# Substitutions in a minibinder against CyaY

The target was the iron-sulfur cluster assembly protein CyaY from Gammaproteobacteria.

Target sequence: MNNAEYIEIAEALYEVIEDTLDNWSEPNGVALDYENASGVLTIDCEDTNTQVIISRQQATHQIWVAAKSGGFHLVHDDKVWRCTKTDETLGELLSRTCTEQSSADVSFHHVDNVMDD

Starting binder sequence: PSPMERFLTARQQRAEELIVALIQFLGAPRGPSGREDREGKRLLREAIATIVEADRRLVEAQQ

Computed backbone of the complex, before any changes:
Amino acid sequence: MNNAEYIEIAEALYEVIEDTLDNWSEPNGVALDYENASGVLTIDCEDTNTQVIISRQQATHQIWVAAKSGGFHLVHDDKVWRCTKTDETLGELLSRTCTEQSSADVSFHHVDNVMDD
Amino acid sequence: PSPMERFLTARQQRAEELIVALIQFLGAPRGPSGREDREGKRLLREAIATIVEADRRLVEAQQ
């Protein structure tokens, strides 16, 4: 994967993550707010006063996720972003961490199908 | 991996450990009364986000 391919894939990924958060938060009230600042996406888990942070790691072509349970690096395997430590997909990882850190079940499984856009 | 790549990875790991610890600190119980300082919590969240963004920019500035 070259830098241009990484940027394209990562931008598409962020659009799906933000869309998932928008569609979830509106019907369920404000339980997960978020902000994207220069490729650092911060999800505020207000029920527990914690965060899940997603950051682009362009130098290594990875995605980094910081959560209460730890830090996780993900690599793209031509289909999905997969965690190098737990073998979870990004959709599985975000679903788990956001659900653990909130009072509601949150699903991010759509992020595993990003390349259709 | 090159010596430079190893150095950047080690520095990045230390920054990542700090950020995770700050997330855990943010979520730590504030007391049995349940009273919380919403402004203080908001400021801590903003500080963490600022640290993450600053670290990412410093890493990107290196080639």
């Amino acid at each position: 994967m070259n830098n241009a391919e990484y940027i394209e894939i990562a931008e598409a990924l962020y659009e799906v993550i933000e869309d998932t958060l928008d569609n979830w938060s509106e019907p369920n009230g404000v339980a997960l707010d978020y902000e994207n600042a220069s490729g650092v996406l911060t999800i505020d888990c207000e029920d527990t006063n914690t965060q899940v942070i997603i950051s682009r790691q362009q130098a290594t072509h990875q995605i980094w996720v910081a959560a209460k349970s730890g830090g996780f690096h993900l690599v793209h395997d031509d289909k999905v972003w997969r965690c190098t430590k737990t073998d979870e997909t990004l959709g599985e990882l975000l679903s788990r961490t956001c659900t653990e850190q909130s009072s509601a079940d949150v699903s991010f499984h759509h992020v595993d199908n990003v390349m259709d856009d | 991996p090159s010596p430079m790549e190893r150095f950047l990875t080690a520095r990045q790991q230390r920054a990542e450990e700090l950020i995770v610890a700050l997330i855990q600190f943010l979520g730590a119980p504030r007391g049995p009364s349940g009273r919380e300082d919403r402004e203080g919590k908001r400021l801590l969240r903003e500080a963490i986000a600022t640290i993450v963004e600053a670290d990412r920019r410093l890493v990107e500035a290196q080639q």

Every structure and binding outcome described here was computed, and none was measured.

1. The first candidate made Q24E/A49H in the starting design, which served as the reference. Binder Gln24, on helix 1, had hydrogen-bonded to the backbone of target Lys68, while Ala49 on helix 2 grazed target Thr42. The pair was predicted to destabilize the complex severely, and no reliable pose emerged. Glutamate lacks glutamine's hydrogen-bond donor and histidine needs more room than alanine, so either could have been responsible.

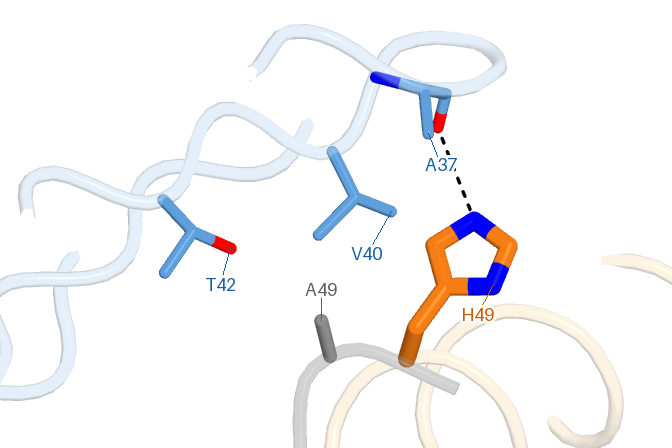
A49H beside target Ala37, Val40 and Thr42, with the old side chain gray, the new one orange and the target's residues blue. Dashes in these pictures mark polar contacts in a single prediction; the text counts only contacts that most of the models share.

2. G27L/R45M changed a helix 1 glycine that skimmed target Thr48, Asn49 and Thr50, and a helix 2 arginine that rested on target Asp44 and Gln51. The candidate scored far below the reference and could not be placed with confidence. Leucine may have crowded a close backbone approach, and methionine gave up a positive charge next to an acidic residue.

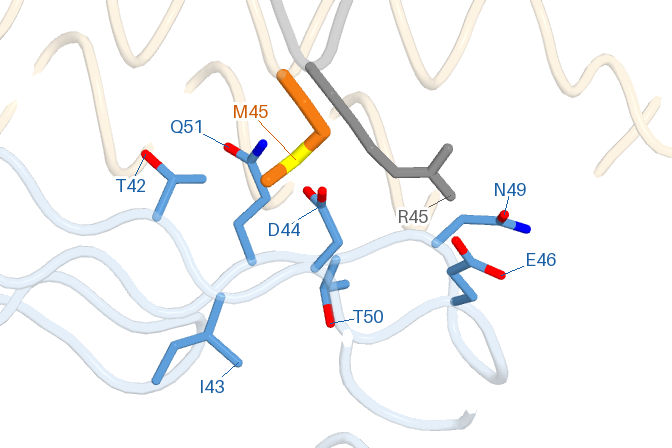
R45M overlaid on the reference pose, near target Asp44, Glu46 and Gln51.

3. Next came Q12N/I23E, both on helix 1. Binder Gln12 had hydrogen-bonded to target Gln57, and Ile23 lay against target Ile53, Ala66, Ala67 and Lys68. This candidate came out far behind in the prediction, with its binding mode unresolved. Burying a carboxylate on that largely nonpolar patch would probably be costly, though the shorter asparagine might also have fallen short of its partner.

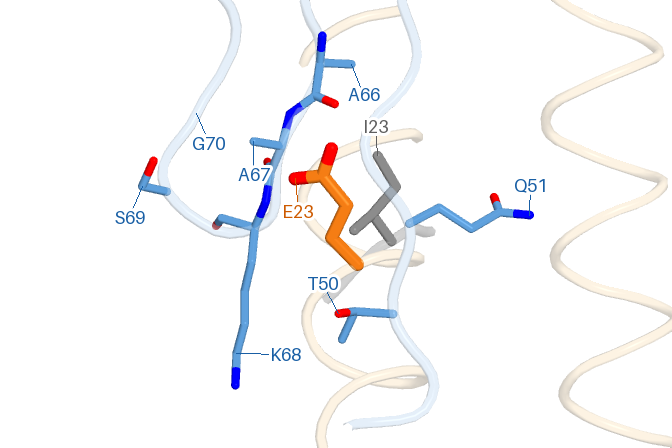
I23E overlaid on the reference pose, near target Ala66, Ala67 and Lys68.

4. In E16N/E36K, the helix 1 glutamate had lain against target Trp64 and His73 and hydrogen-bonded to the histidine. Binder Glu36, on helix 2, only brushed target Asn49. The candidate scored below the reference and gave no trustworthy pose. Asparagine may have been too short to serve both rings, but the charge reversal at 36 could also have contributed.

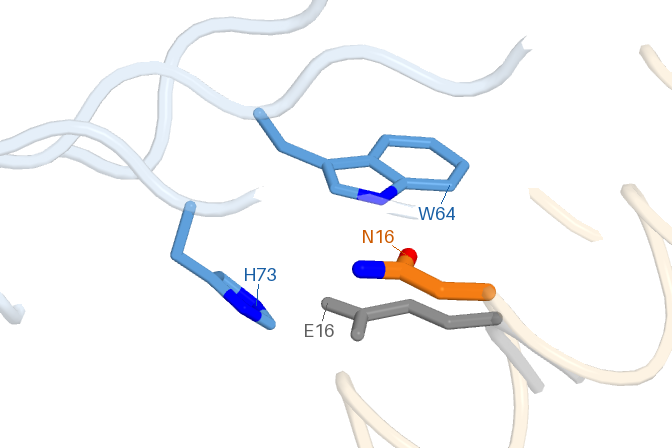
E16N with target Trp64 and His73.

5. Q24M/L26G replaced the binder glutamine bonded to the target's Lys68 backbone and a helix 1 leucine that covered target Asn49, Thr50 and Gln51. The substitutions were predicted to destabilize the complex, leaving its arrangement uncertain. Methionine could not supply the same hydrogen bond, while glycine removed a packing surface and may have loosened the helix.

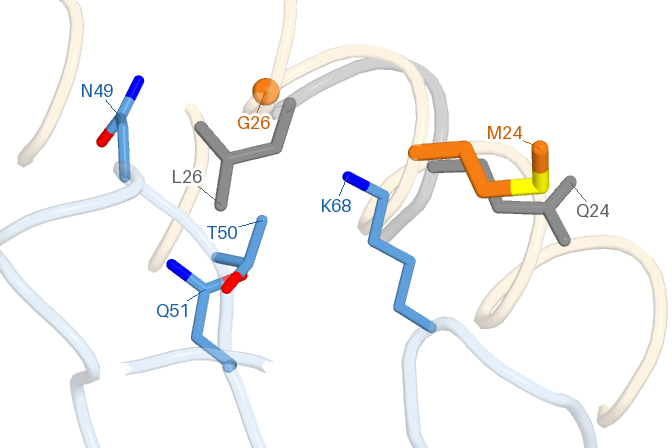
L26G and Q24M with target Asn49, Thr50, Gln51 and Lys68.

6. I23F/A49V enlarged two nonpolar binder residues, the isoleucine on the target's Ile53 and Ala66 patch and the alanine at the edge of target Thr42. In the prediction it came out well behind, without a dependable pose. The patch may not accommodate a rigid ring, although valine's poorer fit in a helix was another possible cause.

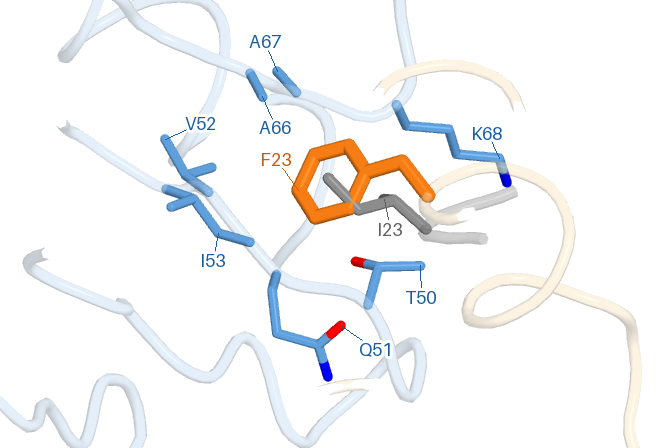
I23F with target Ile53, Ala66, Ala67 and Lys68.

7. E16A/I23M altered the binder's contact with target Trp64 and His73 together with its contact at target Ile53 and Ala66. The candidate scored far below the reference, and its placement was unreliable. Alanine removed the hydrogen-bonding group at 16. Methionine kept position 23 nonpolar, but a flexible, unbranched chain may not have reproduced isoleucine's fit.

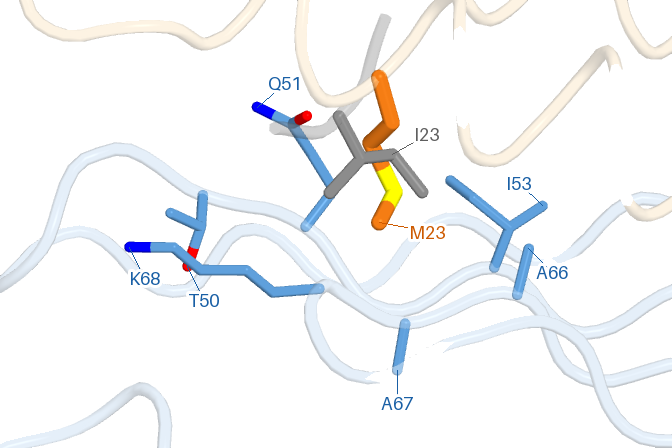
I23M with target Gln51, Ile53, Ala66 and Lys68.

8. K41Y/I48Y put two tyrosines on helix 2, where Lys41 had leaned on target Asn49 and Ile48 lightly touched target Gln51 and Ile53. The candidate came out behind in the prediction, and no convincing complex formed. The rings may have been too bulky for this face of the helix.

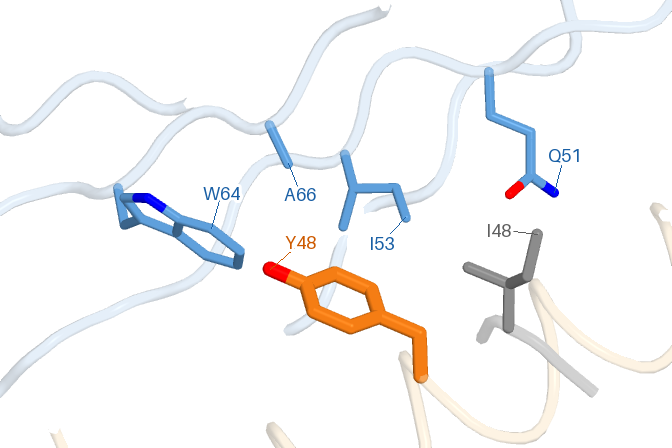
I48Y overlaid on the reference pose, near target Gln51, Ile53, Trp64 and Ala66.

9. I19D/V52I involved a hydrophobic contact from each helix: binder Ile19 on target Trp64, and Val52 on target Val40 and Ile53. A large destabilization was predicted, with the pose left undetermined. Replacing a nonpolar partner of tryptophan with a short, charged group seemed the likelier cause, though the extra carbon at 52 was not tested alone.

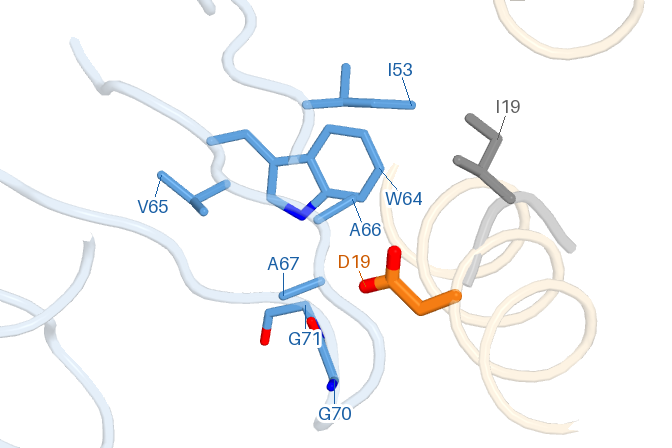
I19D overlaid on the reference pose, near target Ile53, Trp64 and Ala66.

10. E16N/G27E again shortened the binder glutamate at target Trp64 and His73, and added a side chain to the glycine near target Asn49. It scored below the reference, with no settled binding mode. Both E16N candidates had now lost ground, consistent with a need for reach at 16, but each carried a second substitution.

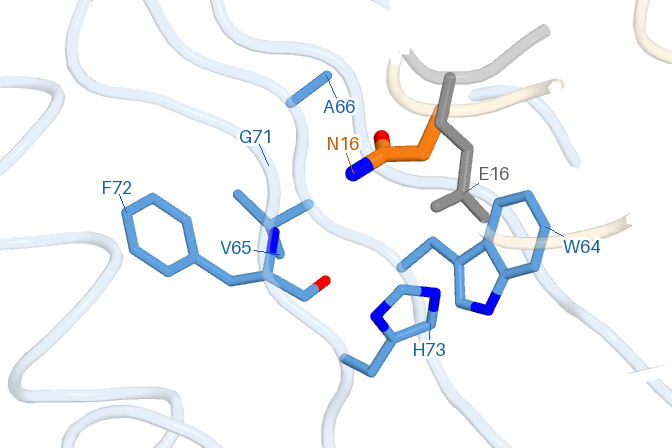
E16N with target Trp64, Phe72 and His73.

11. I23Y/Q24K changed adjacent binder residues that both met target Lys68, the isoleucine through packing and the glutamine through a hydrogen bond to its backbone. The prediction put this candidate far behind and could not position it reliably. Lysine can still donate hydrogen bonds, so suspicion fell more on the aromatic ring at 23.

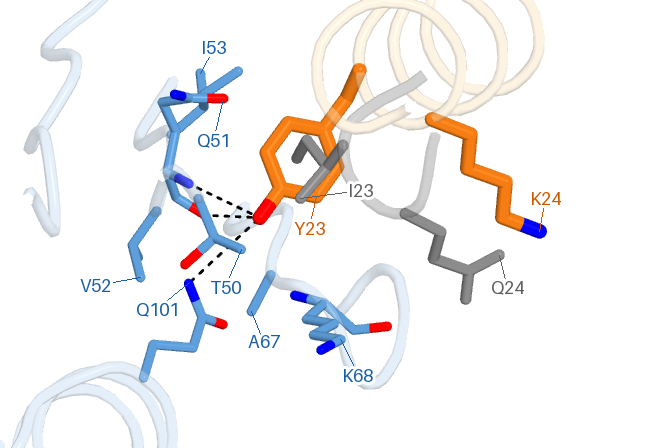
I23Y and Q24K with target Ile53, Ala67 and Lys68.

12. I23F/I48D replaced two binder isoleucines that approached target Ile53, the first closely and the second only marginally. The pair was predicted to destabilize the complex greatly, and the pose was again doubtful. Besides any crowding by phenylalanine, aspartate would have brought a charge toward a nonpolar surface.

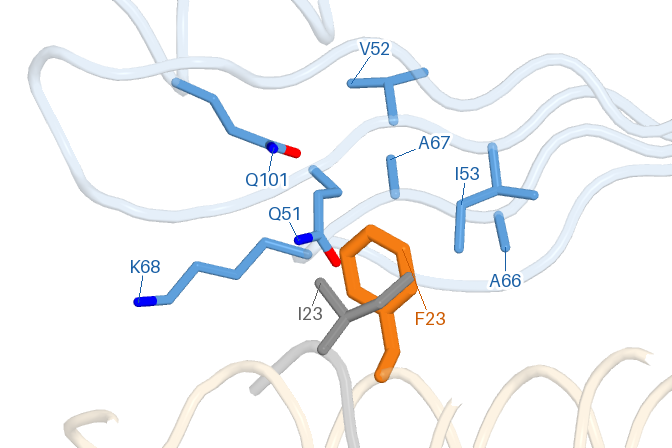
I23F with target Gln51, Ile53, Ala66 and Lys68.

13. I23N/L26Y exchanged the aliphatic helix 1 residues that covered the target's Ala66 patch and its Asn49 to Gln51 stretch. The candidate scored far below the reference and lacked a credible pose. Charged, polar, aromatic and flexible replacements for Ile23 had all accompanied large losses. That suggested a need for isoleucine's shape as well as its hydrophobicity, although none was tested singly.

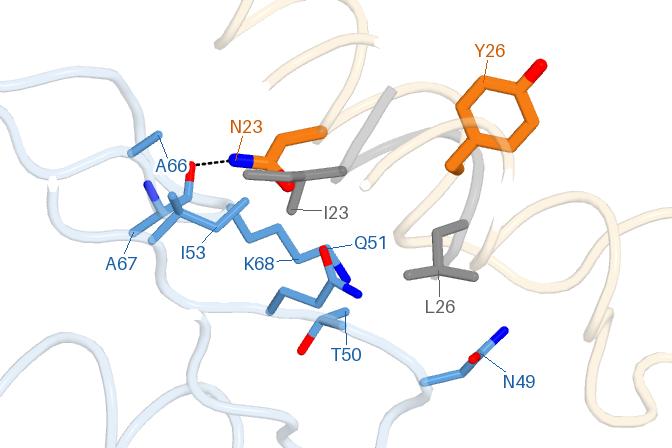
I23N and L26Y with target Asn49, Gln51, Ile53 and Ala66.

14. P29M/G40A changed a proline in the binder's connecting loop and a glycine in helix 2, neither of which made sustained contact with the target. It came out far ahead in the prediction and became the reference. The new residues also stayed off the target. Elsewhere, binder Lys41 gained a salt bridge to target Glu46, and binder Glu60 settled against target Gln57 and hydrogen-bonded to the Gln58 backbone. Binder Arg45 lost its packing against target Gln51. The effect was presumably indirect: alanine may have steadied the helix, or removing proline may have let the loop adjust.

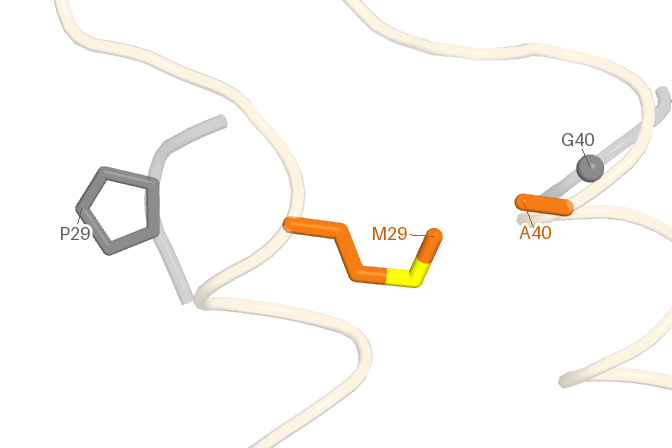
P29M and G40A with the old binder overlaid on the new pose and no target residue near enough to draw.

15. V20N/R56Y was built on this new reference. Binder Val20, on helix 1, had sat against target Gly70, while Arg56 on helix 2 now only grazed target Ser38, Val40, Ser55 and Arg56. The substitutions were predicted to destabilize the complex markedly, and no firm pose was found. The flat surface at a glycine may suit a compact nonpolar partner better than an amide, though the tyrosine could share the blame.

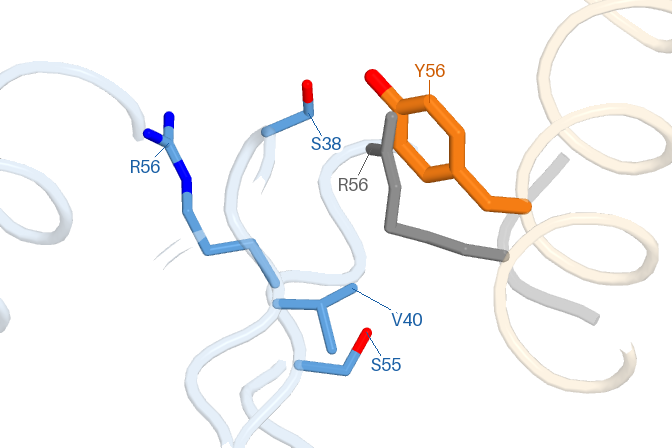
R56Y overlaid on the reference pose, near target Ser38, Val40, Ser55 and Arg56.

16. E36Q/V52A neutralized the binder glutamate that brushed target Asn49 and trimmed the valine seated on target Val40 and Ile53. The candidate scored far below the reference. Gln36 made no lasting contact, and Ala52 only just reached the two nonpolar residues. Binder Arg45 gained packing on target Gln51, and binder Arg56 on target Ser38 and Gly39. However, binder Leu26 left target Gln51, and both the Gly27 backbone hydrogen bond and the Arg30 contact with target Asn49 disappeared. An underfilled hydrophobic contact was a plausible cause, although V52A was not isolated.

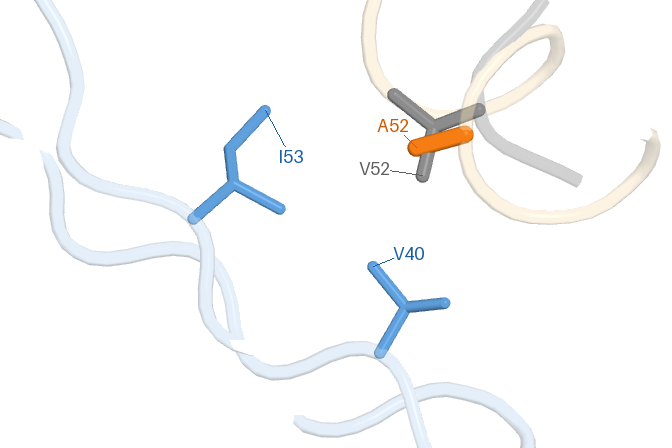
V52A with target Val40 and Ile53.

17. Q24R/I51M changed the binder glutamine that lay against target Lys68 and bonded to its backbone, along with a helix 2 isoleucine that had no persistent target contact. The pair was predicted to stabilize the complex and was carried forward as the reference. Arg24 kept the Lys68 contacts and added a hydrogen bond to the backbone of target Ser69, while Met51 reached target Trp64. The pose shifted, giving hydrogen bonds from binder Glu16 to target Gln57 and from binder Asp37 to target Asn49, and bringing binder Leu44 onto target Ile53. Binder Glu16, Ile23 and Leu26 lost their packing on target His73, Ile53 and Gln51, respectively. Arginine's multiple donors probably suited the loop backbone, and methionine's length the tryptophan ring, but their contributions could not be separated.

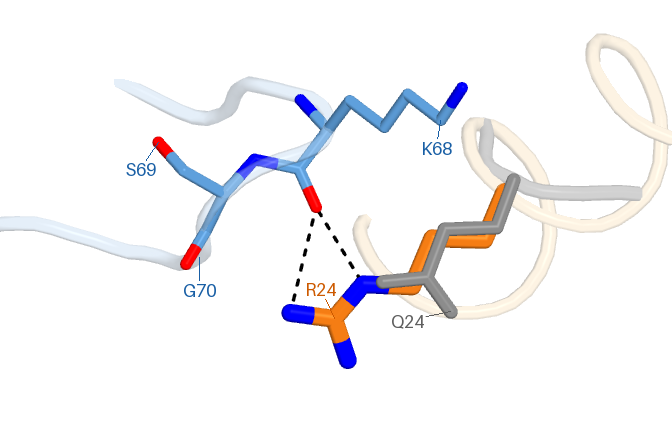
Q24R with target Lys68, Ser69 and Gly70.

18. R30K/A61L altered a loop arginine and an alanine near the end of helix 2, neither in steady contact with the target in this reference. The candidate came out far behind in the prediction. Lys30 hydrogen-bonded to the backbone of target Asp47 and lay against target Asn49, while Leu61 remained clear. The pose moved again: binder Leu26 regained target Gln51, and binder Gly27 and Lys41 bonded to target Asn49. Meanwhile binder Asp37 lost its bond to that asparagine, Leu44 left target Ile53 and Ile48 left target Val40. The added polar contacts may have been poor compensation for the hydrophobic packing of helix 2.

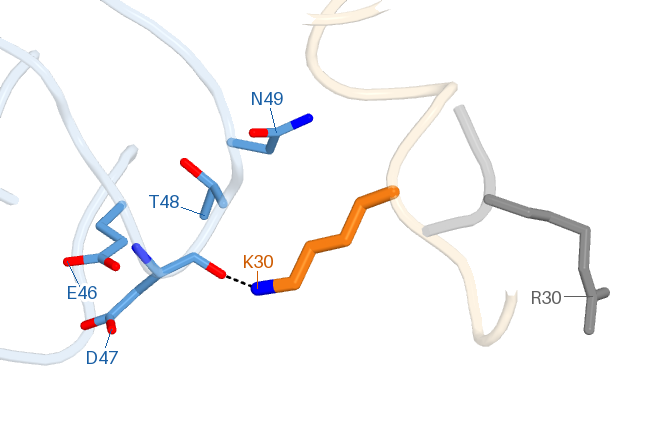
R30K with target Glu46, Asp47, Thr48 and Asn49.

The best design was candidate 17, carrying Q24R/P29M/G40A/I51M. It scored far above the starting design and had a confidently predicted interface.

Final binder sequence: PSPMERFLTARQQRAEELIVALIRFLGAMRGPSGREDREAKRLLREAIATMVEADRRLVEAQQ

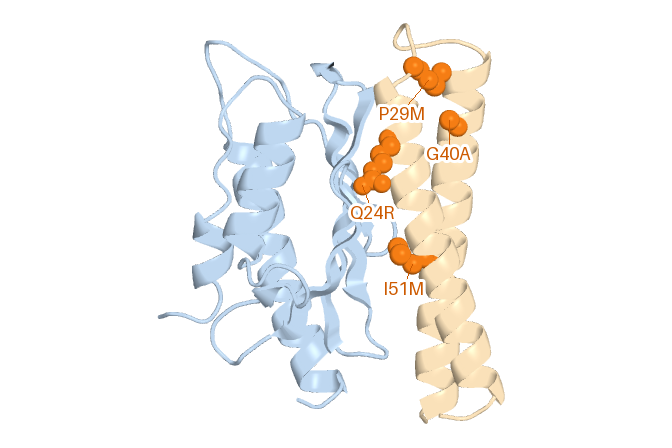
The final complex, with the target pale blue, the binder pale orange and the side chains that differ from the start as orange spheres.

The predictions favored nonpolar side chains from both binder helices across the target's strands. On helix 1, these were Ile19 on target Trp64, Val20 on target Gly70 and, most consistently, Ile23 on target Ala66, Ala67 and Lys68. On helix 2, Leu44 and Ile48 covered target Ile53 and its neighbors Gln51 and Val40, and Met51 gave Trp64 another partner.

Around that core, the models favored polar groups with enough reach: binder Glu16 for target Gln57 and His73, and Arg24 for the backbone of target Lys68 and Ser69. Binder Asp37 and the Leu26 backbone held target Asn49. Binder Asp55, Leu58, Val59 and Gln62 met the target's Gln58 and Ala59 loop, although none of them was varied. Away from the interface, the predictions favored Met29 and Ala40 together.

The predictions argued against replacing binder Ile23, putting charged or polar groups at 19, 20 or 48, adding aromatic bulk at 48, shortening the side chains at 16 or 52, and trading helix 2 packing for peripheral hydrogen bonds. Because every substitution came in a pair, each of these preferences remains an inference.